A minibinder against a DUF3841 domain-containing protein

We begin with a helical binder of 65 residues, which lays its first and third helices and its tail against a DUF3841 domain-containing protein from Eubacterium pyruvativorans. Every structure and binding outcome here is computed rather than measured.

The target: MNERVTMWSSQTPEVLDIIRRDGVSTVKRAYIRKKYGETAWIFLEAYDFMNGALRRKVPQPEGAESPVWMFRDPSRASMDASSVLLELSVPADQMICFDLREWQKILGLSFLGSREETAAFQRKLKRFGIREVSDVFGSGFYPSLRREVINSWQNLFSDTAIYEEYIQGAAWCIRKEWIISVTEGGQTNE

The starting binder: MQKLTKIEKLFIKSLIRFFEKQIKEYGSEEAEKMKKKAEEMQANGIPDYDIFMEYVNIMDSRIEP

The predicted pose of the binder on its target:
Amino acid sequence: MNERVTMWSSQTPEVLDIIRRDGVSTVKRAYIRKKYGETAWIFLEAYDFMNGALRRKVPQPEGAESPVWMFRDPSRASMDASSVLLELSVPADQMICFDLREWQKILGLSFLGSREETAAFQRKLKRFGIREVSDVFGSGFYPSLRREVINSWQNLFSDTAIYEEYIQGAAWCIRKEWIISVTEGGQTNE
Amino acid sequence: MQKLTKIEKLFIKSLIRFFEKQIKEYGSEEAEKMKKKAEEMQANGIPDYDIFMEYVNIMDSRIEP
């Protein structure tokens, strides 16, 4: 059975032009550095984790260097007046899904675990004289603690059901044939 | 009560700059509302995770050449 999932992704008009011209659009790591500036290293730490998770399910195409994001709830995808909203029919085997509320914690480089596990990790940080988990990533002096935080991120993919409004997806690309509809972000939207 | 982390403070700065650009280039009323909420969080020092969820959605929604 060829299962497909309807997802929404907000993109620039330039990305839509690339999809229409080339049949596909992917994300380069250099774009991430340009987009986020001084915060890029934070996103790259989190995105590199997601690349690993996505690669385990979906073979990474040549030229794809970072995930493309999509959402089950269109209100989560569209925020920018200049963007276009793409309604996509995505093969389920071409993407991985997760809870965006937990993903938000990973983007903050937080330890992801039970209340008890998180409290235990916080006590460990205190014993090392580390006030915030981000200091584990920036210095290079705490490779074991950094690995422990990253390992905790596997909990993003628990079997817990996710309410549709919180389902986010990652894929390597957007393909032209996945596009069901295009809505202009700068037009009168509801 | 939980205070903003260093990373969250950086995200707020980045988010404010993003919305300033959207206001300047497109006159976005939604960007004005979001900027105001981000500035309130910056001023009071207390995280608003609805705003951070929206930040994630905006930043993860876009690919640019």
């Amino acid at each position: 059975m060829n299962e497909r999932v309807t997802m929404w992704s907000s993109q620039t008009p330039e990305v839509l032009d690339i999809i229409r011209r080339d049949g596909v659009s992917t994300v380069k790591r250099a774009y991430i550095r340009k987009k986020y500036g001084e915060t890029a290293w934070i996103f790259l730490e989190a995105y590199d984790f997601m690349n690993g998770a996505l690669r385990r399910k979906v073979p990474q195409p040549e030229g794809a260097e970072s995930p493309v994001w999509m959402f089950r709830d269109p209100s989560r995808a569209s925020m920018d007046a200049s963007s276009v909203l793409l309604e996509l029919s995505v093969p389920a085997d071409q993407m991985i899904c997760f809870d965006l509320r937990e993903w938000q914690k990973i983007l903050g480089l937080s330890f992801l675990g039970s209340r008890e596990e998180t409290a235990a990790f916080q006590r460990k940080l205190k014993r090392f004289g580390i006030r915030e988990v981000s200091d584990v990533f920036g210095s290079g002096f705490y490779p074991s603690l950094r690995r422990e935080v990253i390992n905790s991120w596997q909990n993003l993919f628990s079997d817990t059901a996710i309410y549709e409004e919180y389902i986010q997806g990652a894929a390597w690309c957007i393909r032209k044939e996945w596009i069901i509809s295009v809505t202009e972000g700068g037009q009168t939207n509801e | 009560m939980q205070k903003l982390t260093k990373i969250e403070k950086l995200f707020i700065k980045s988010l404010i700059r993003f919305f300033e650009k959207q206001i300047k280039e497109y006159g976005s009323e939604e960007a004005e509302k979001m900027k105001k909420k981000a500035e309130e969080m910056q001023a009071n020092g207390i995280p608003d995770y609805d705003i951070f969820m929206e930040y994630v959605n905006i930043m993860d929604s876009r690919i640019e050449p």

On the binder's first helix, I7 and F11 meet a hydrophobic patch around target I42, while K6 and K13 form salt bridges with target D135 and E38. The third helix brings binder D60 to target Y47, and the tail runs toward target E14. Each step makes one replacement in the template, the best design so far.

We start with R62→I in the tail, which is predicted to strengthen binding greatly. The arginine's salt bridge with target D80 gives way to a backbone hydrogen bond with target K35. Farther off, binder L10 gains contacts with target E38 and T39, although a few other contacts disappear. Perhaps the salt bridge holds the binder in a less favorable seating. This becomes the template.

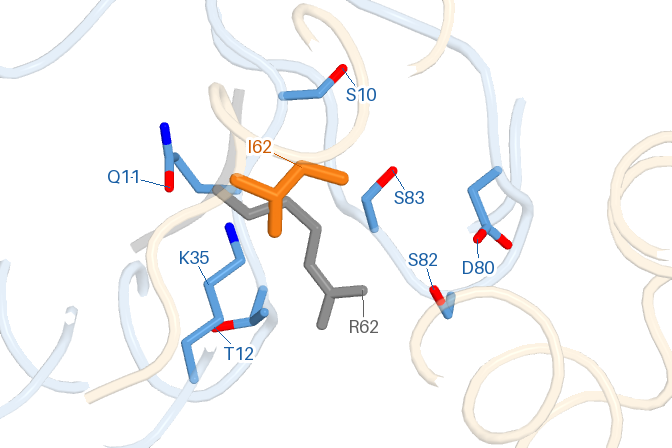
R62→I near target K35 and D80, with the old side chain gray, the new one orange and target residues blue. The close-ups each come from a single predicted structure, whose polar contacts are dashed; the text counts only contacts that most of the models share.

With Q22→M, in the first helix, computed binding drops sharply. Glutamine hydrogen-bonds to target S82, and methionine lacks the amide to do so. That loss may matter, but the variant cannot be placed reliably, so its contacts are unknown.

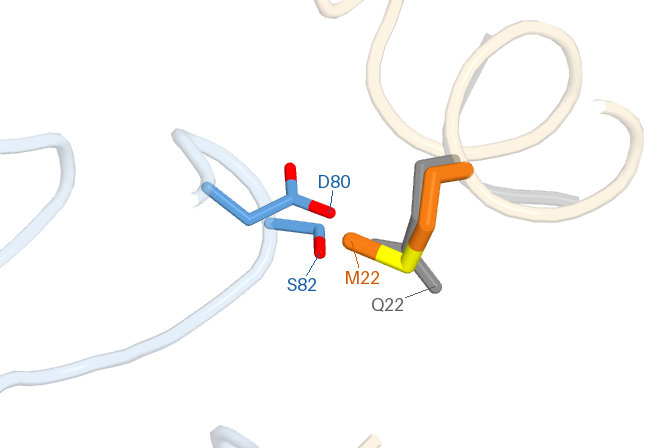
Q22→M overlaid on the template's pose, beside target D80 and S82.

At the tip of the tail, P65→I leaves predicted binding about the same. Proline rests against target E14, V15, I18 and Y31, and isoleucine retains I18 and Y31. Either nonpolar side chain seems adequate, and the template keeps proline.

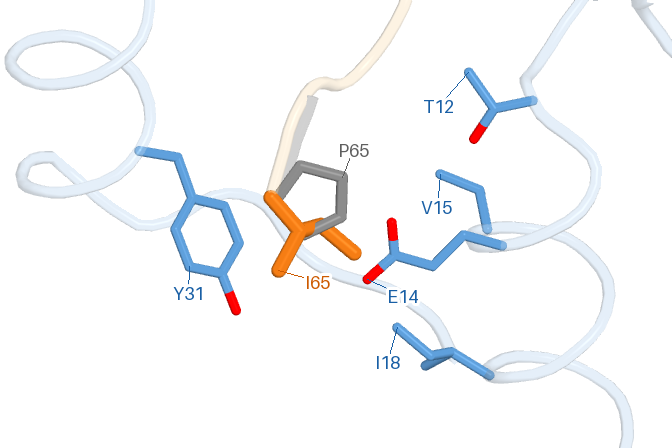
P65→I with target E14, V15, I18 and Y31.

Back at position 62, I62→A is expected to hurt badly. The hydrogen bond to target K35 is exchanged for one between the alanine backbone and that of target S10. The binder shifts, and its L10 loses contacts with target E38 and T39. Since both arginine and alanine fare worse than isoleucine, removing the charge seems insufficient, and a branched hydrophobic side chain may help position the tail.

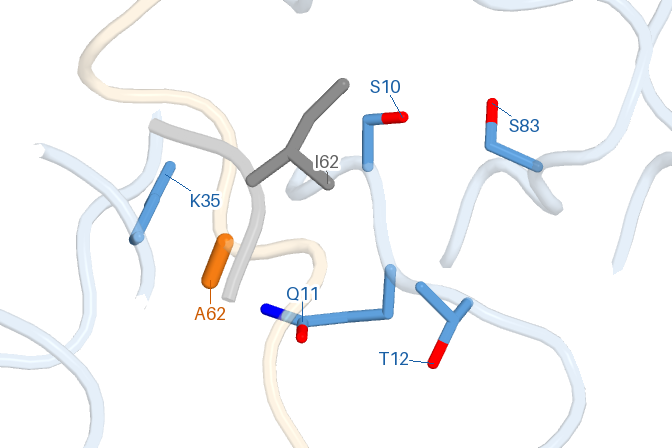
I62→A with target S10, Q11 and K35.

F11→L, in the first helix, makes little difference to computed binding. The ring touches target T39, I42, F43, L107 and G108, whereas leucine reaches only I42 and F43. Binder F18 and F19 meanwhile gain contact with target M79, which may compensate. Phenylalanine stays.

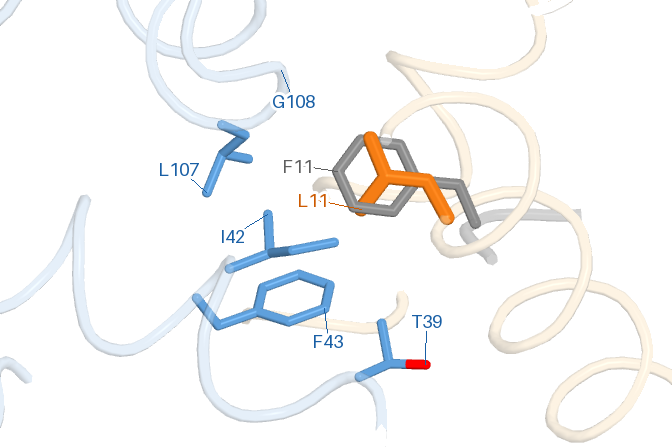
F11→L among target T39, I42, F43, L107 and G108.

In the loop after that helix, S28→A is predicted to impair binding severely. Serine only grazes target D80, and the variant has no trustworthy placement. The contacts do not explain this result, though serine might support the loop's shape.

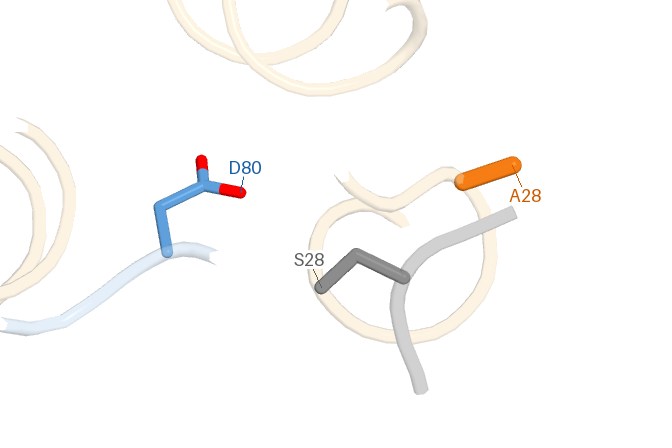
S28→A overlaid on the template's pose, near target D80.

Next comes E30→M in the second helix, and computed binding goes far down. Glutamate just brushes target M79, and methionine makes only glancing contact with target S78, M79 and D80. Binder L10 loses contacts with target E38 and T39, suggesting an indirect effect with no clear local cause.

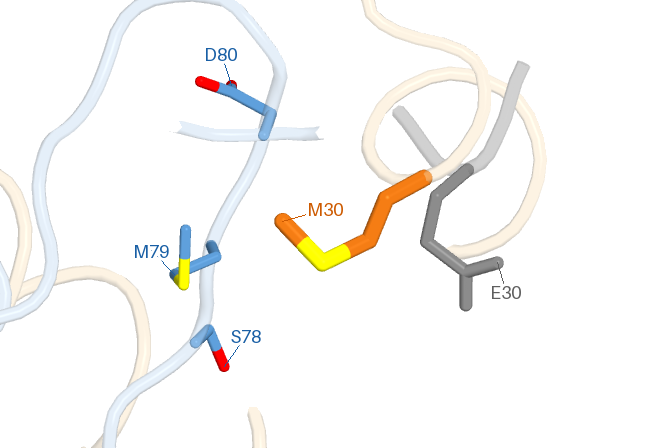
E30→M beside target S78, M79 and D80.

T5→Y, just before the first helix, is predicted to weaken binding substantially. Threonine lies against target E132, while tyrosine finds no lasting partner. Neighboring binder K6 also loses its hydrogen bond to target E132 and its salt bridge with D135. The large ring may unseat this end of the helix.

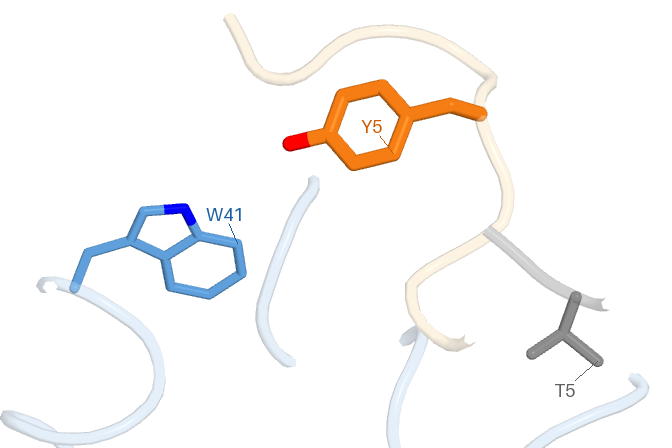
T5→Y near target W41, with the template overlaid on the new pose.

In the third helix, N57→Q has essentially no effect on predicted binding. Asparagine contacts target Q104 and L107 and hydrogen-bonds to Q168. The longer glutamine touches target F71 and bonds to Q104 instead. This looks like an even trade between two amides, and asparagine remains.

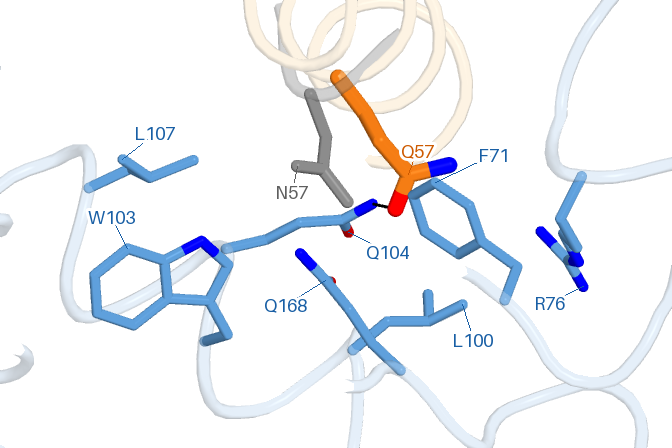
N57→Q among target F71, Q104, L107 and Q168.

Y26→R, at the end of the first helix, leaves computed binding roughly level. Arginine preserves the tyrosine's contact with target S82, reaches T12 and forms a salt bridge with E14. The cost of taking charged groups out of water may offset that attraction. The template is unchanged.

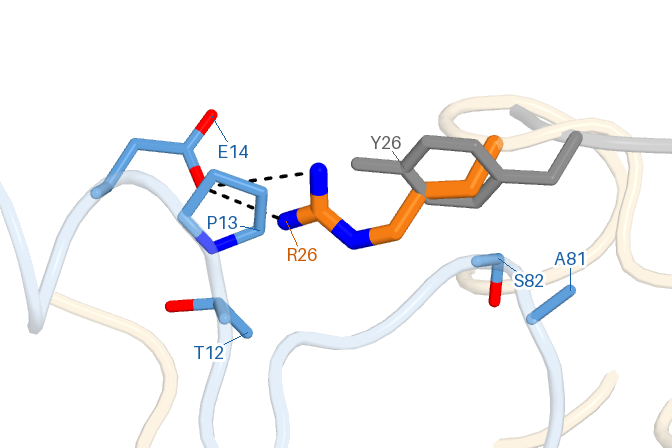
Y26→R with target T12, E14 and S82.

Returning to position 22, Q22→D is expected to hurt a great deal. In place of the hydrogen bond to target S82, we have a negative charge close to target D80, and binder L10 and F11 lose contacts with target T39. Repulsion is a plausible contributor. Because uncharged methionine also fares poorly, glutamine's ability to hydrogen-bond probably matters too.

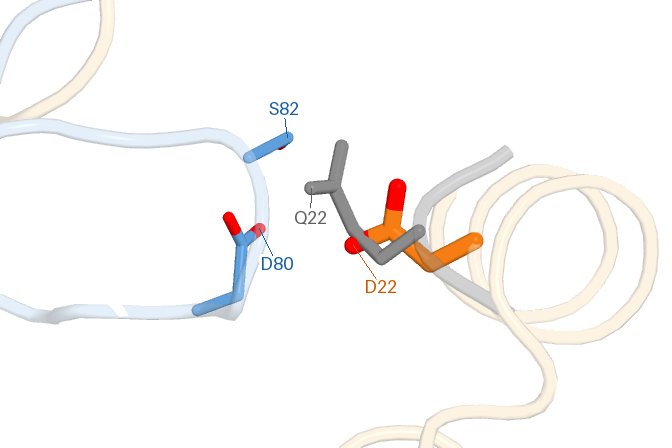
Q22→D beside target D80 and S82.

D60→K reverses a charge in the third helix, and predicted binding falls steeply. Aspartate hydrogen-bonds to target Y36 and Y47 and sits against F43. No reliable arrangement emerges for the variant, but a long, positive lysine is presumably a poor substitute for a short carboxylate that accepts hydrogen bonds from tyrosines.

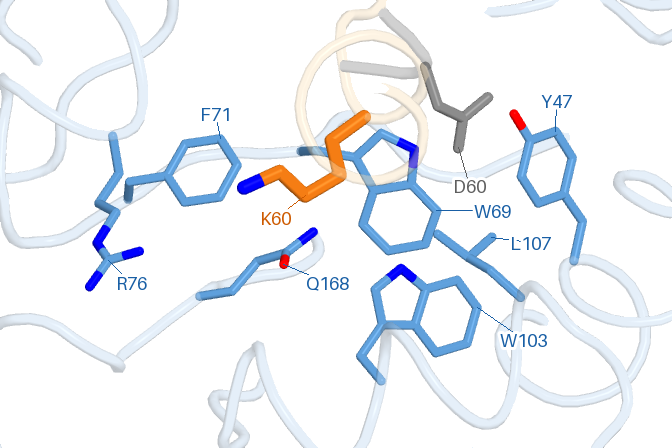
D60→K overlaid on the template's pose, with target Y47, W69, R76 and W103.

Next door, S61→T is predicted to weaken binding markedly. Serine fits against target F71 and makes a backbone hydrogen bond to Q11. Threonine touches target S10 instead, the binder moves, and its L10 leaves target E38 and T39. There may be too little room for the extra methyl group.

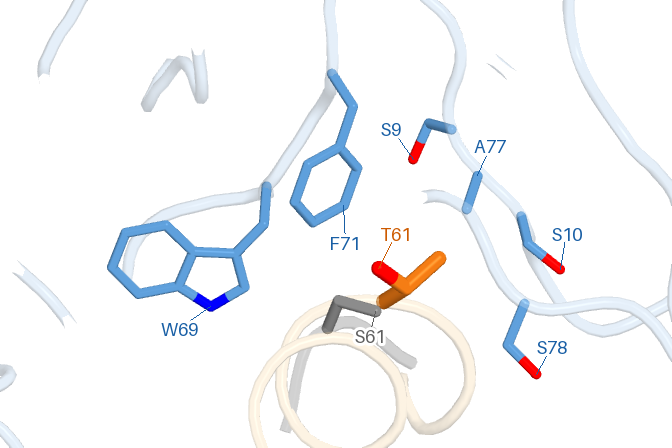
S61→T with target S10, W69 and F71.

With I63→Y in the tail, computed binding goes down by a wide margin. Isoleucine nestles among target Q11, V15, V27, Y31 and V68, with a backbone hydrogen bond to Q11. Tyrosine gives up that packing, its backbone bonds to target T12, and the pose changes. This largely hydrophobic pocket appears ill suited to a bigger, polar-tipped ring.

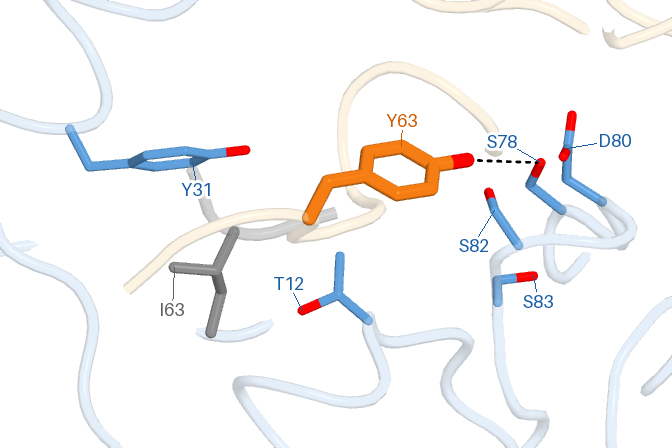
I63→Y near target T12, Y31 and D80, with the template overlaid on the new pose.

I58→K, in the third helix, is predicted to improve binding. Isoleucine scarcely reaches target R76. Lysine lies along target R76 and M79 and hydrogen-bonds to the backbone of S75 and S78. Its hydrocarbon stem and amino tip probably suit this mix of side chains and backbone carbonyls. Binder F18 also gains contact with target M79, and binder N57 a hydrogen bond to target Q104. This replacement is carried forward.

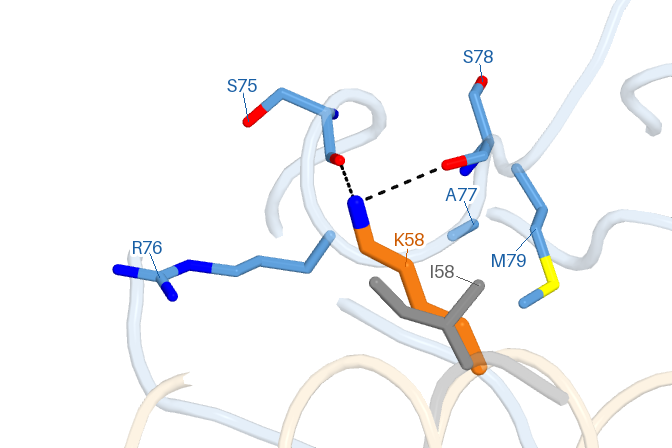
I58→K with target S75, R76, S78 and M79.

The best design overall therefore combines R62→I and I58→K, and is predicted to bind far better than the start, with a confidently modelled interface.

Its sequence: MQKLTKIEKLFIKSLIRFFEKQIKEYGSEEAEKMKKKAEEMQANGIPDYDIFMEYVNKMDSIIEP

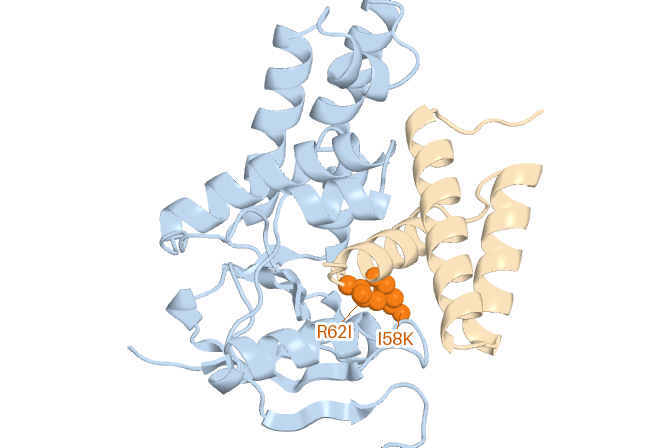
The final complex, with the target pale blue, the binder pale orange, and the side chains from R62→I and I58→K as orange spheres.

So what does this target want? Along the binder's first helix, the predictions favor hydrophobic residues at 7, 10 and 11 against the patch around target I42, with leucine or phenylalanine serving at 11. Lysines at 6 and 13 pair with the target's acids, though neither is varied here. Contact between binder L10 and target E38 and T39 seems to mark a favorable seating, since it vanishes in many of the poorer variants. Threonine at 5 and glutamine at 22 outperform the alternatives tried.

In the binder's third helix and tail, the predictions favor lysine at 58 to reach the target's backbone, aspartate at 60 for its tyrosines, a small serine at 61, and isoleucines at 62 and 63. Positions 26, 57 and 65 allow some latitude. The same predictions argue against a negative charge beside target D80, a positive one at binder position 60, and extra bulk at 5, 61 or 63. They also favor keeping binder S28 and E30, however lightly these touch the target.